Designing a minibinder against a bacterial Nudix hydrolase domain-containing protein

Let's begin with a tryptophan. It sits on a strand of our target, a bacterial Nudix hydrolase domain-containing protein, two places along from a tyrosine, in a site that also takes in loops and a positively charged stretch of helix.

Here is the target: MKKPEDEYRRCASVLLFRRTEKEGVQFLLVRKPRKKDAWQLPQGGAEEGENIEQAARRELWEETNVQTDILGKSAISYMYDFPKSYRRFRPDHICGQCIQFVFAEADPFVQVRVDQKEIEAYAWVLPKQLSRYVKRKEYRKIVEKLVEEGMVLLEKRSYIQ

And here is our 74-residue starting minibinder: QDLDEVVAYLDEDGDLIVERRGVTFRFFLADDGRPDEVVVVPEGDFLIARVYDADGRLLAESGARLPEEARRLQ

Structure prediction before any mutation:
Amino acid sequence: MKKPEDEYRRCASVLLFRRTEKEGVQFLLVRKPRKKDAWQLPQGGAEEGENIEQAARRELWEETNVQTDILGKSAISYMYDFPKSYRRFRPDHICGQCIQFVFAEADPFVQVRVDQKEIEAYAWVLPKQLSRYVKRKEYRKIVEKLVEEGMVLLEKRSYIQ
Amino acid sequence: QDLDEVVAYLDEDGDLIVERRGVTFRFFLADDGRPDEVVVVPEGDFLIARVYDADGRLLAESGARLPEEARRLQ
């Protein structure tokens, strides 16, 4: 029988790109209402019965009002344990979080409308600007790898407006 | 100070600072980015700041929620 602390919350996160002619490829970050290290990729928990791509599409829509098809899913995941003090306040006995990542592309003129209850701000950023937004080194390094992977997928697509 | 006025300037680090109605945006433009126009528009409880070059190309975009007291200044 599995211990309660062995269960991880399944989460989907989206690396959403757009291609601009002048500034190149950008991706979307959102800022959560917390005091420290608040910038991250759009993300949220998978619901019962959802696969990761379904959860990613739903969470992106809920957080940003953006609808788009998923380009692909990364083999990279980000798993971490919650602090012991936080775990004892969770009613579901979840010991940590496992985040899986998908890639998507939006029209460069897409209107982002963030969920004002969960999101304080958004920004379209260049890969080289990532460290100005994301300060957590471990998470930042994961996002850097994801950006490299996603840009390969974008190079395989041809998009003409 | 007129809170409805858009104020834009470069800070000590060379970042573009854009302010309106108590919201501050910081843009880390690419080295070859040449900002020419900044447009700040409301959308619901958010302000959206867009930075364009002289050719009308979008260089940067960010949105942020208005603080409560700024929302009272219709």

Every structure here is a prediction, and every verdict on binding is computed from those structures rather than measured.

At the outset, the binder's sixth strand pairs with that target strand, Glu61 making a backbone hydrogen bond to the target's Trp124, and Gly63 to its Tyr122. The binder's Asp15 and Phe28 meet the target helix around Arg132, while its Phe46 rests against the target's Val114, Gln116 and Glu120. Each candidate is made from the working design, meaning the best one so far, and is compared with it.

1. We start with L59F, on the binder's sixth strand, and computed binding stays about level. Leucine lies against the target's Lys22 and Glu23, whereas phenylalanine makes a backbone hydrogen bond to its Gln26. The exchange looks roughly even, and we keep leucine.

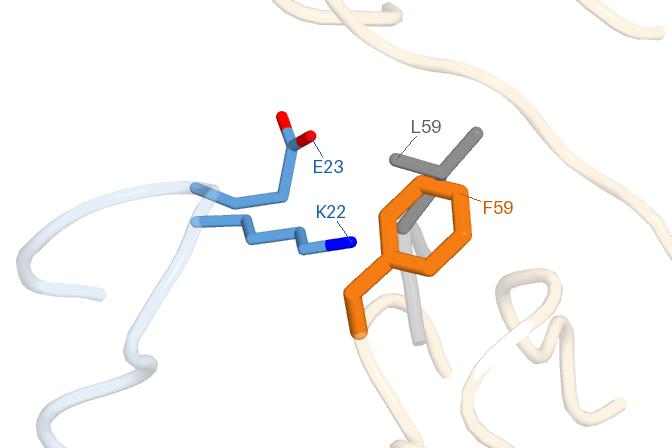
L59F beside the target's Lys22 and Glu23, with the old side chain gray, the new one orange and target residues blue. Throughout, dashed lines are the polar contacts of just the one model drawn; the text goes by what most predictions agree on, which may be fewer bonds.

2. Next come S62L and G63M, on the same strand. Computed binding goes down. The binder's Ser62 and Gly63 both hydrogen-bond to the backbone of the target's Tyr122, but the candidate cannot be placed reliably. Added bulk may obstruct the strand pairing, though we cannot separate the two mutations. Neither stays.

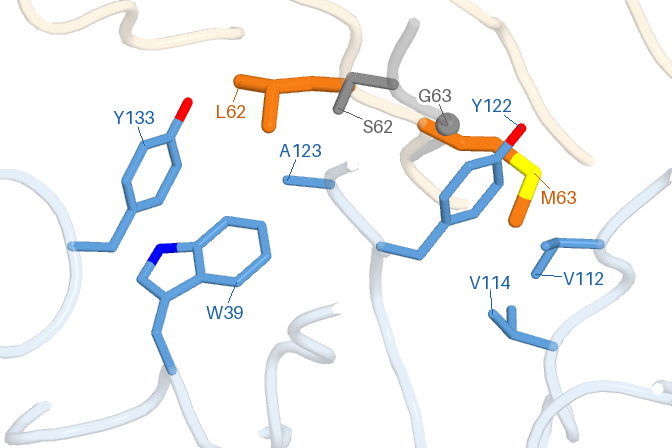
G63M and S62L among target residues including Trp39, Tyr122 and Ala123.

3. With A30Y, R57K and E61Q together, computed binding drops. In the binder's loops, Ala30 only grazes the target and Arg57 leans on the target's Lys22. The binder's Glu61 forms a salt bridge with the target's Arg18, which neutral glutamine cannot reproduce. That is a plausible cost, but there is no trustworthy model of this complex to check it against. The working design stands.

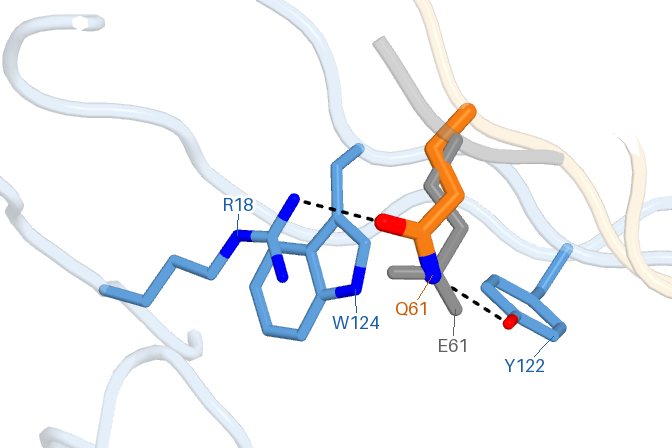
E61Q with the target's Arg18, Tyr122 and Trp124.

4. Now take F46H and A64K, on the fifth and sixth strands. Computed binding goes up. His46 sits against the target's Arg113 and Val114 and hydrogen-bonds to the Val114 backbone, something a phenylalanine ring cannot do. Lys64 rests on the target's Ala121, which alanine hardly reaches. The binder also shifts, exchanging some backbone hydrogen bonds and gaining a salt bridge from its Asp31 to the target's Arg132. Any of this could contribute, and both mutations go forward.

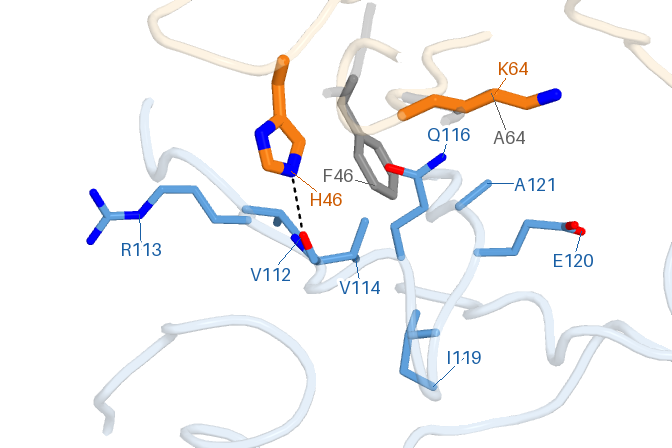
F46H and A64K near the target's Arg113, Val114, Glu120 and Ala121.

5. F27L, on the third strand, raises computed binding. Phenylalanine only brushes the target's Tyr133, and leucine has no lasting contact, so direct interactions don't explain it. The effect may be indirect: the binder's Phe28 regains a backbone hydrogen bond to the target's Gln129, although its Glu61 loses a hydrogen bond to the target's Tyr122. Leu27 joins the working design.

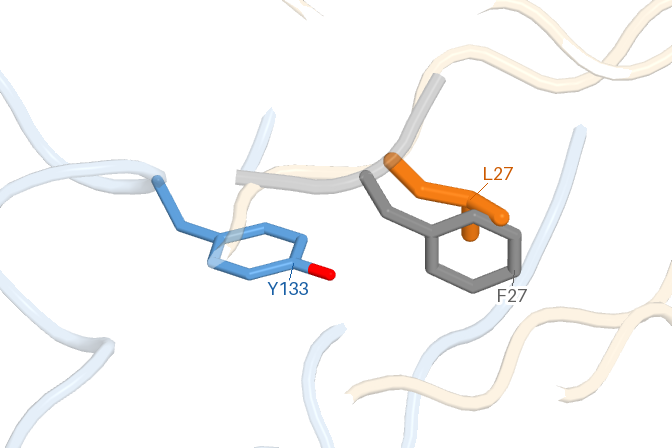
F27L and the target's Tyr133.

6. What about I48L with S62M, on the fifth and sixth strands? Computed binding falls sharply. Isoleucine nestles against the target's Tyr122, while leucine scarcely meets it. Methionine reaches the target's Trp39, but gives up serine's contact with Ala123 and its hydrogen bond to the Tyr122 backbone. The new contact apparently fails to cover those losses, and we set this candidate aside.

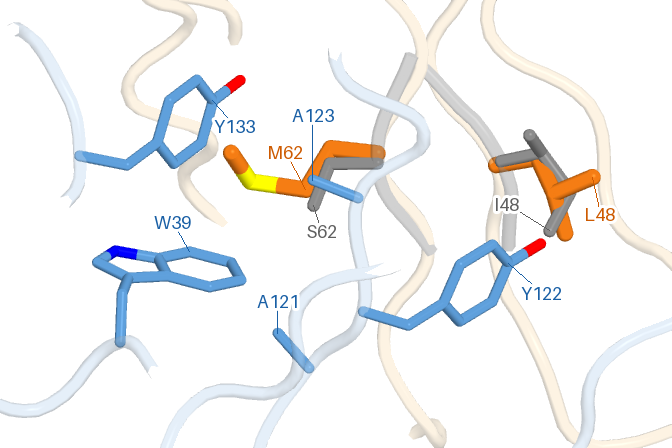
S62M and I48L with the target's Trp39, Tyr122 and Ala123.

7. Pairing D15G with K64R sends computed binding far down. On the binder's second strand, glycine removes the salt bridge from Asp15 to the target's Arg132. Arginine at 64 rests on the target's Ala121 just as lysine does. The missing charge pair is therefore the likelier cause, although neither mutation is tested alone. We take neither.

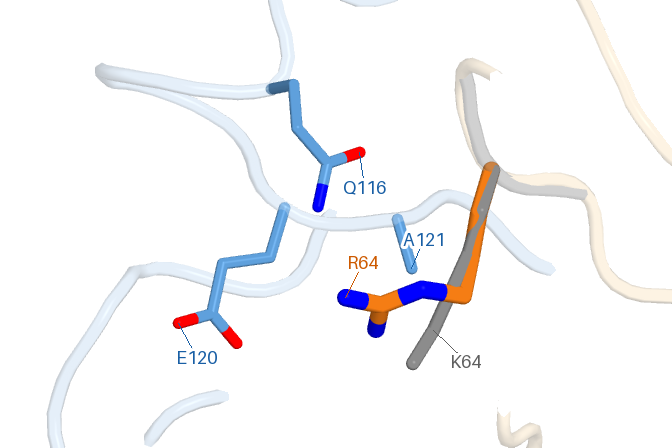
K64R beside the target's Gln116, Glu120 and Ala121.

8. Here we combine G33D, I48L and S62M, and computed binding rises. Where the binder's loop glycine has no steady partner, Asp33 makes a salt bridge to the target's Lys128 and a hydrogen bond to its Gln129. Leu48 still hardly meets the target's Tyr122, but Met62 now lies against the target's Ala123 and Tyr133 as well as Trp39. Only G33D separates this from candidate 6, so in this background it earns the credit, probably by anchoring the loop to the helix. All three mutations are kept.

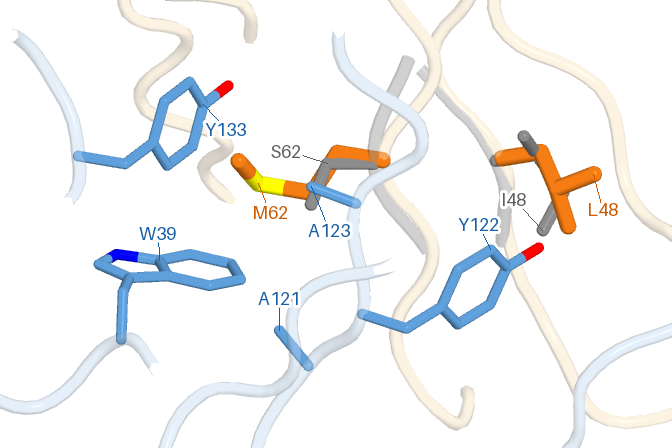
S62M and I48L with the target's Trp39, Tyr122, Ala123 and Tyr133.

9. The loop mutations F28V and D33L bring computed binding down steeply. Valine still touches the target's Arg132 and Tyr133, but the backbone hydrogen bond to Tyr133 disappears, as does that tyrosine's contact with the binder's Met62. Leucine touches the target's Lys128 without aspartate's salt bridge or hydrogen bond. Both plausibly loosen the hold on the helix, and both are dropped.

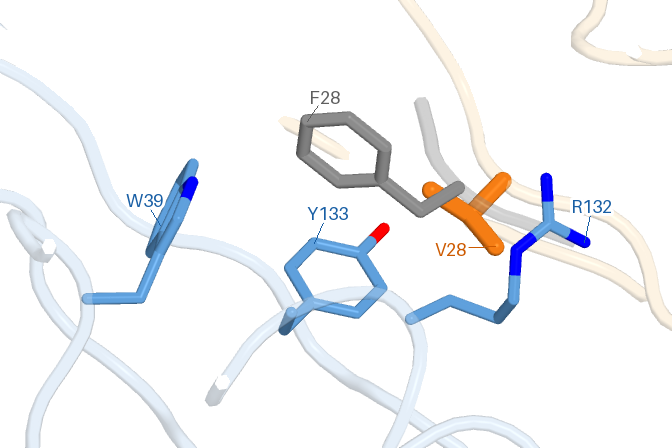
F28V near the target's Trp39, Arg132 and Tyr133.

10. Consider D32Y, E43L and K64Y. Computed binding goes down. Tyr32 trades a salt bridge with the target's Lys128 for contacts with its Glu23, Leu126 and Gln129. On the fourth strand, Leu43 lacks glutamate's hydrogen bond to the target's Gln111, and over on the sixth, Tyr64 only skims the surface. The binder shifts, and its Asp15 parts from the target's Arg132. The new contacts seem a poor substitute for the charge pairs, so the working design is unchanged.

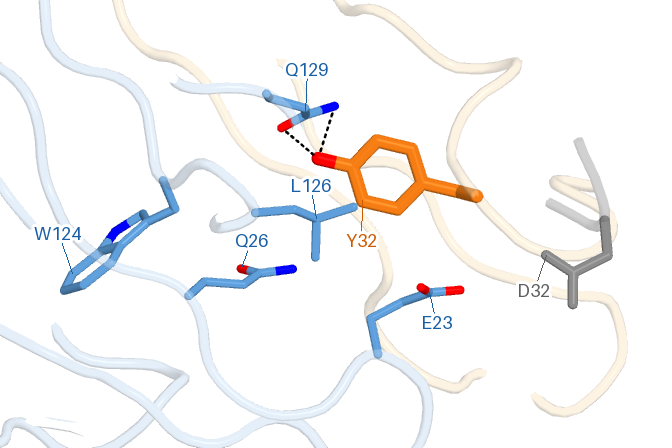
D32Y, with the old binder laid onto the new pose, near the target's Glu23, Leu126 and Gln129.

11. With L27F, A30L and H46F, we see a large fall in computed binding. Phe27 makes no stable contact, and Leu30 touches the target's Lys128 as alanine does. Phe46 spreads toward the target's Tyr122 but lacks histidine's hydrogen bond to Val114. The binder moves, and its Asp32 and Asp33 both lose their salt bridges to Lys128. Those polar losses may explain the result, and we keep none of these mutations.

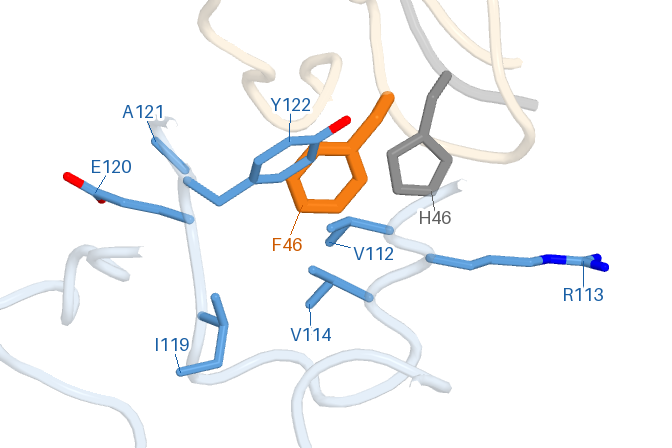
H46F among the target's Val114, Glu120, Ala121 and Tyr122.

12. Turn to D32W and H46I. Computed binding drops a long way, and no dependable arrangement of the complex emerges. We can only reason from chemistry: tryptophan cannot supply aspartate's charge to the target's Lys128, and isoleucine's side chain cannot hydrogen-bond to its Val114. The binder retains Asp32 and His46.

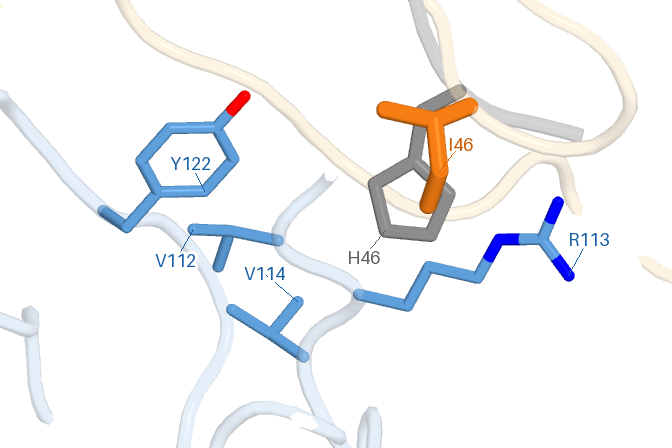
H46I with the target's Val112, Arg113, Val114 and Tyr122.

13. On its own, G63Q lowers computed binding greatly. The binder's Gly63 pairs backbone to backbone with the target's Tyr122, and with glutamine there, the binder's placement becomes uncertain. Together with the methionine in candidate 2, this suggests that the paired strands leave little room for a long side chain. Glycine stays.

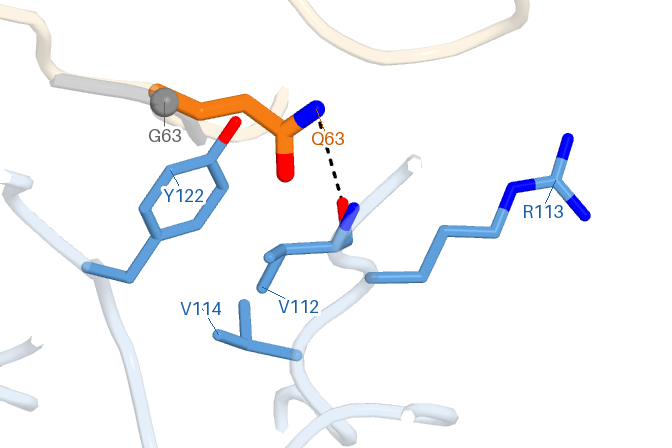
G63Q near the target's Val112, Arg113, Val114 and Tyr122.

14. Now two tyrosines, G56Y and E61Y: computed binding goes far down. In a binder loop, Tyr56 settles against the target's Lys22, which glycine only grazes. Tyr61 preserves the contacts with the target's Trp124 but loses the salt bridge to its Arg18 and the hydrogen bond to its Tyr122. Contacts along the target helix rearrange too. Losing glutamate's charge is a reasonable suspect, and neither tyrosine goes forward.

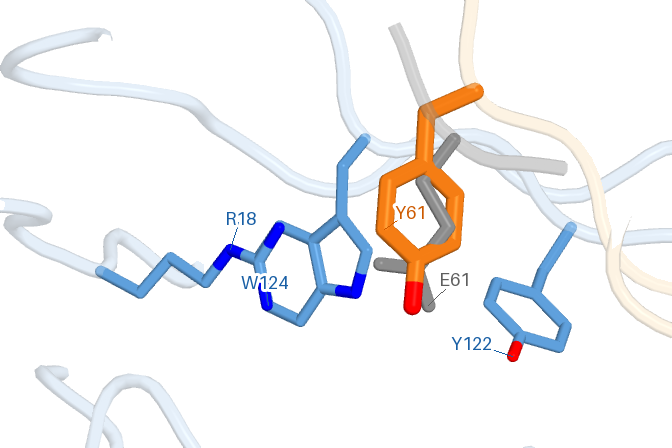
E61Y beside the target's Arg18, Tyr122 and Trp124.

15. When we make R57M and K64R, computed binding climbs. In its loop, Met57 stays against the target's Lys22 and exchanges contact with Glu23 for the target's Leu126. Removing a positive charge beside a lysine while adding a hydrophobic contact could help. Arg64 keeps the contact with the target's Ala121, and its presence here adds to our suspicion of D15G in candidate 7. We adopt both mutations without dividing the credit.

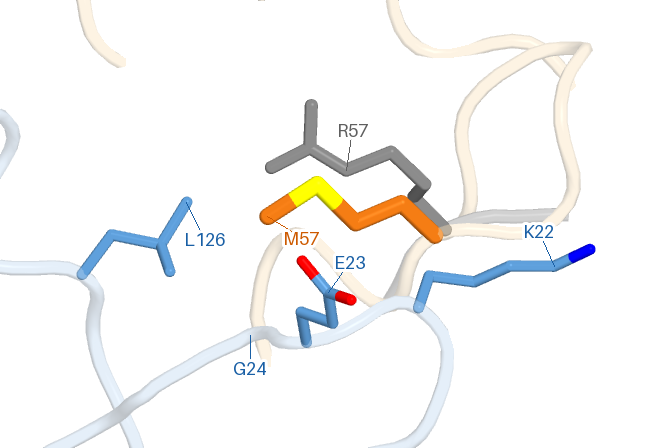
R57M with the target's Lys22, Glu23, Gly24 and Leu126.

16. E43N and E61M take computed binding down heavily. Asn43 still hydrogen-bonds to the target's Gln111, though it packs less closely. Met61 lies against the target's Tyr122 and Trp124, but loses the hydrogen bonds to both and the salt bridge to its Arg18. Every candidate replacing the binder's Glu61 fares worse, which points to the carboxylate, although other mutations always come along. The working design holds.

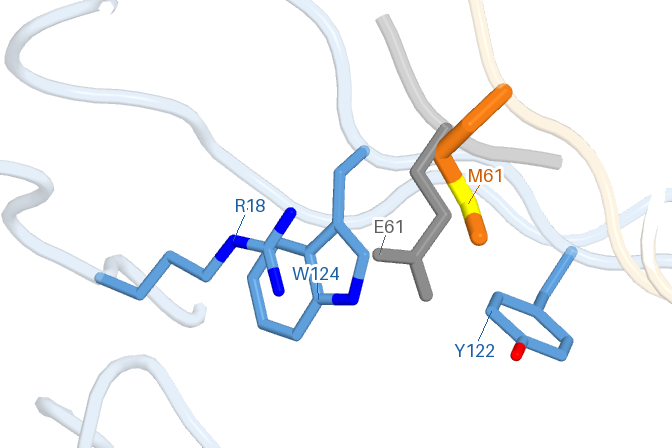
E61M and the target's Arg18, Tyr122 and Trp124.

17. For A30Q with R64A, computed binding falls markedly. Gln30 loses alanine's close contact with the target's Lys128, while Ala64 still meets the target's Ala121. The binder's Asp32 and Asp33 lose their salt bridges, and its Phe28 loses the backbone hydrogen bond to the target's Tyr133. A disturbed loop seems likely, but removing arginine may also matter. Neither mutation is kept.

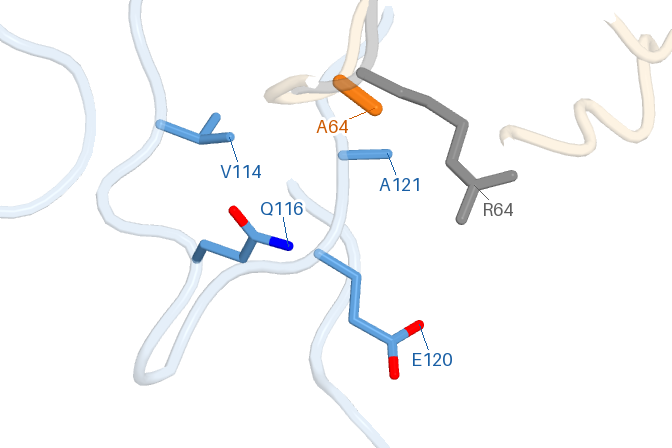
R64A near the target's Val114, Gln116, Glu120 and Ala121.

The best design overall is candidate 15, whose computed binding is far above that of the start and whose interface is confidently predicted. It carries F27L, G33D, F46H, I48L, R57M, S62M and A64R.

Its sequence is: QDLDEVVAYLDEDGDLIVERRGVTFRLFLADDDRPDEVVVVPEGDHLLARVYDADGMLLAEMGRRLPEEARRLQ

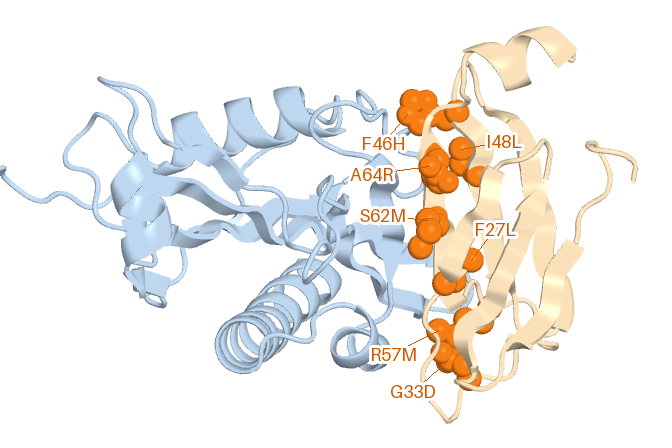
The whole final complex, with the target pale blue, the binder pale orange and side chains that differ from the start as orange spheres.

So what does this target want? The predictions favor a binder strand paired with the target's Tyr122 and Trp124, with glycine at binder position 63 and glutamate at 61 to meet the target's Arg18. They favor aspartates facing the target helix, at binder position 15 for Arg132 and at 32 and 33 for Lys128, supported by the binder's aromatic Phe28 and small Ala30.

Around that core, they favor a binder with leucine at 27, histidine at 46 to hydrogen-bond to the target's Val114, and methionine at 57 together with arginine at 64. Methionine at 62 and leucine at 48 come out ahead only in company with Asp33. Since most mutations arrive in groups, many of these preferences are inferences. What the predictions argue against is a long side chain at binder position 63, and trading the interface's salt bridges and hydrogen bonds for hydrophobic bulk.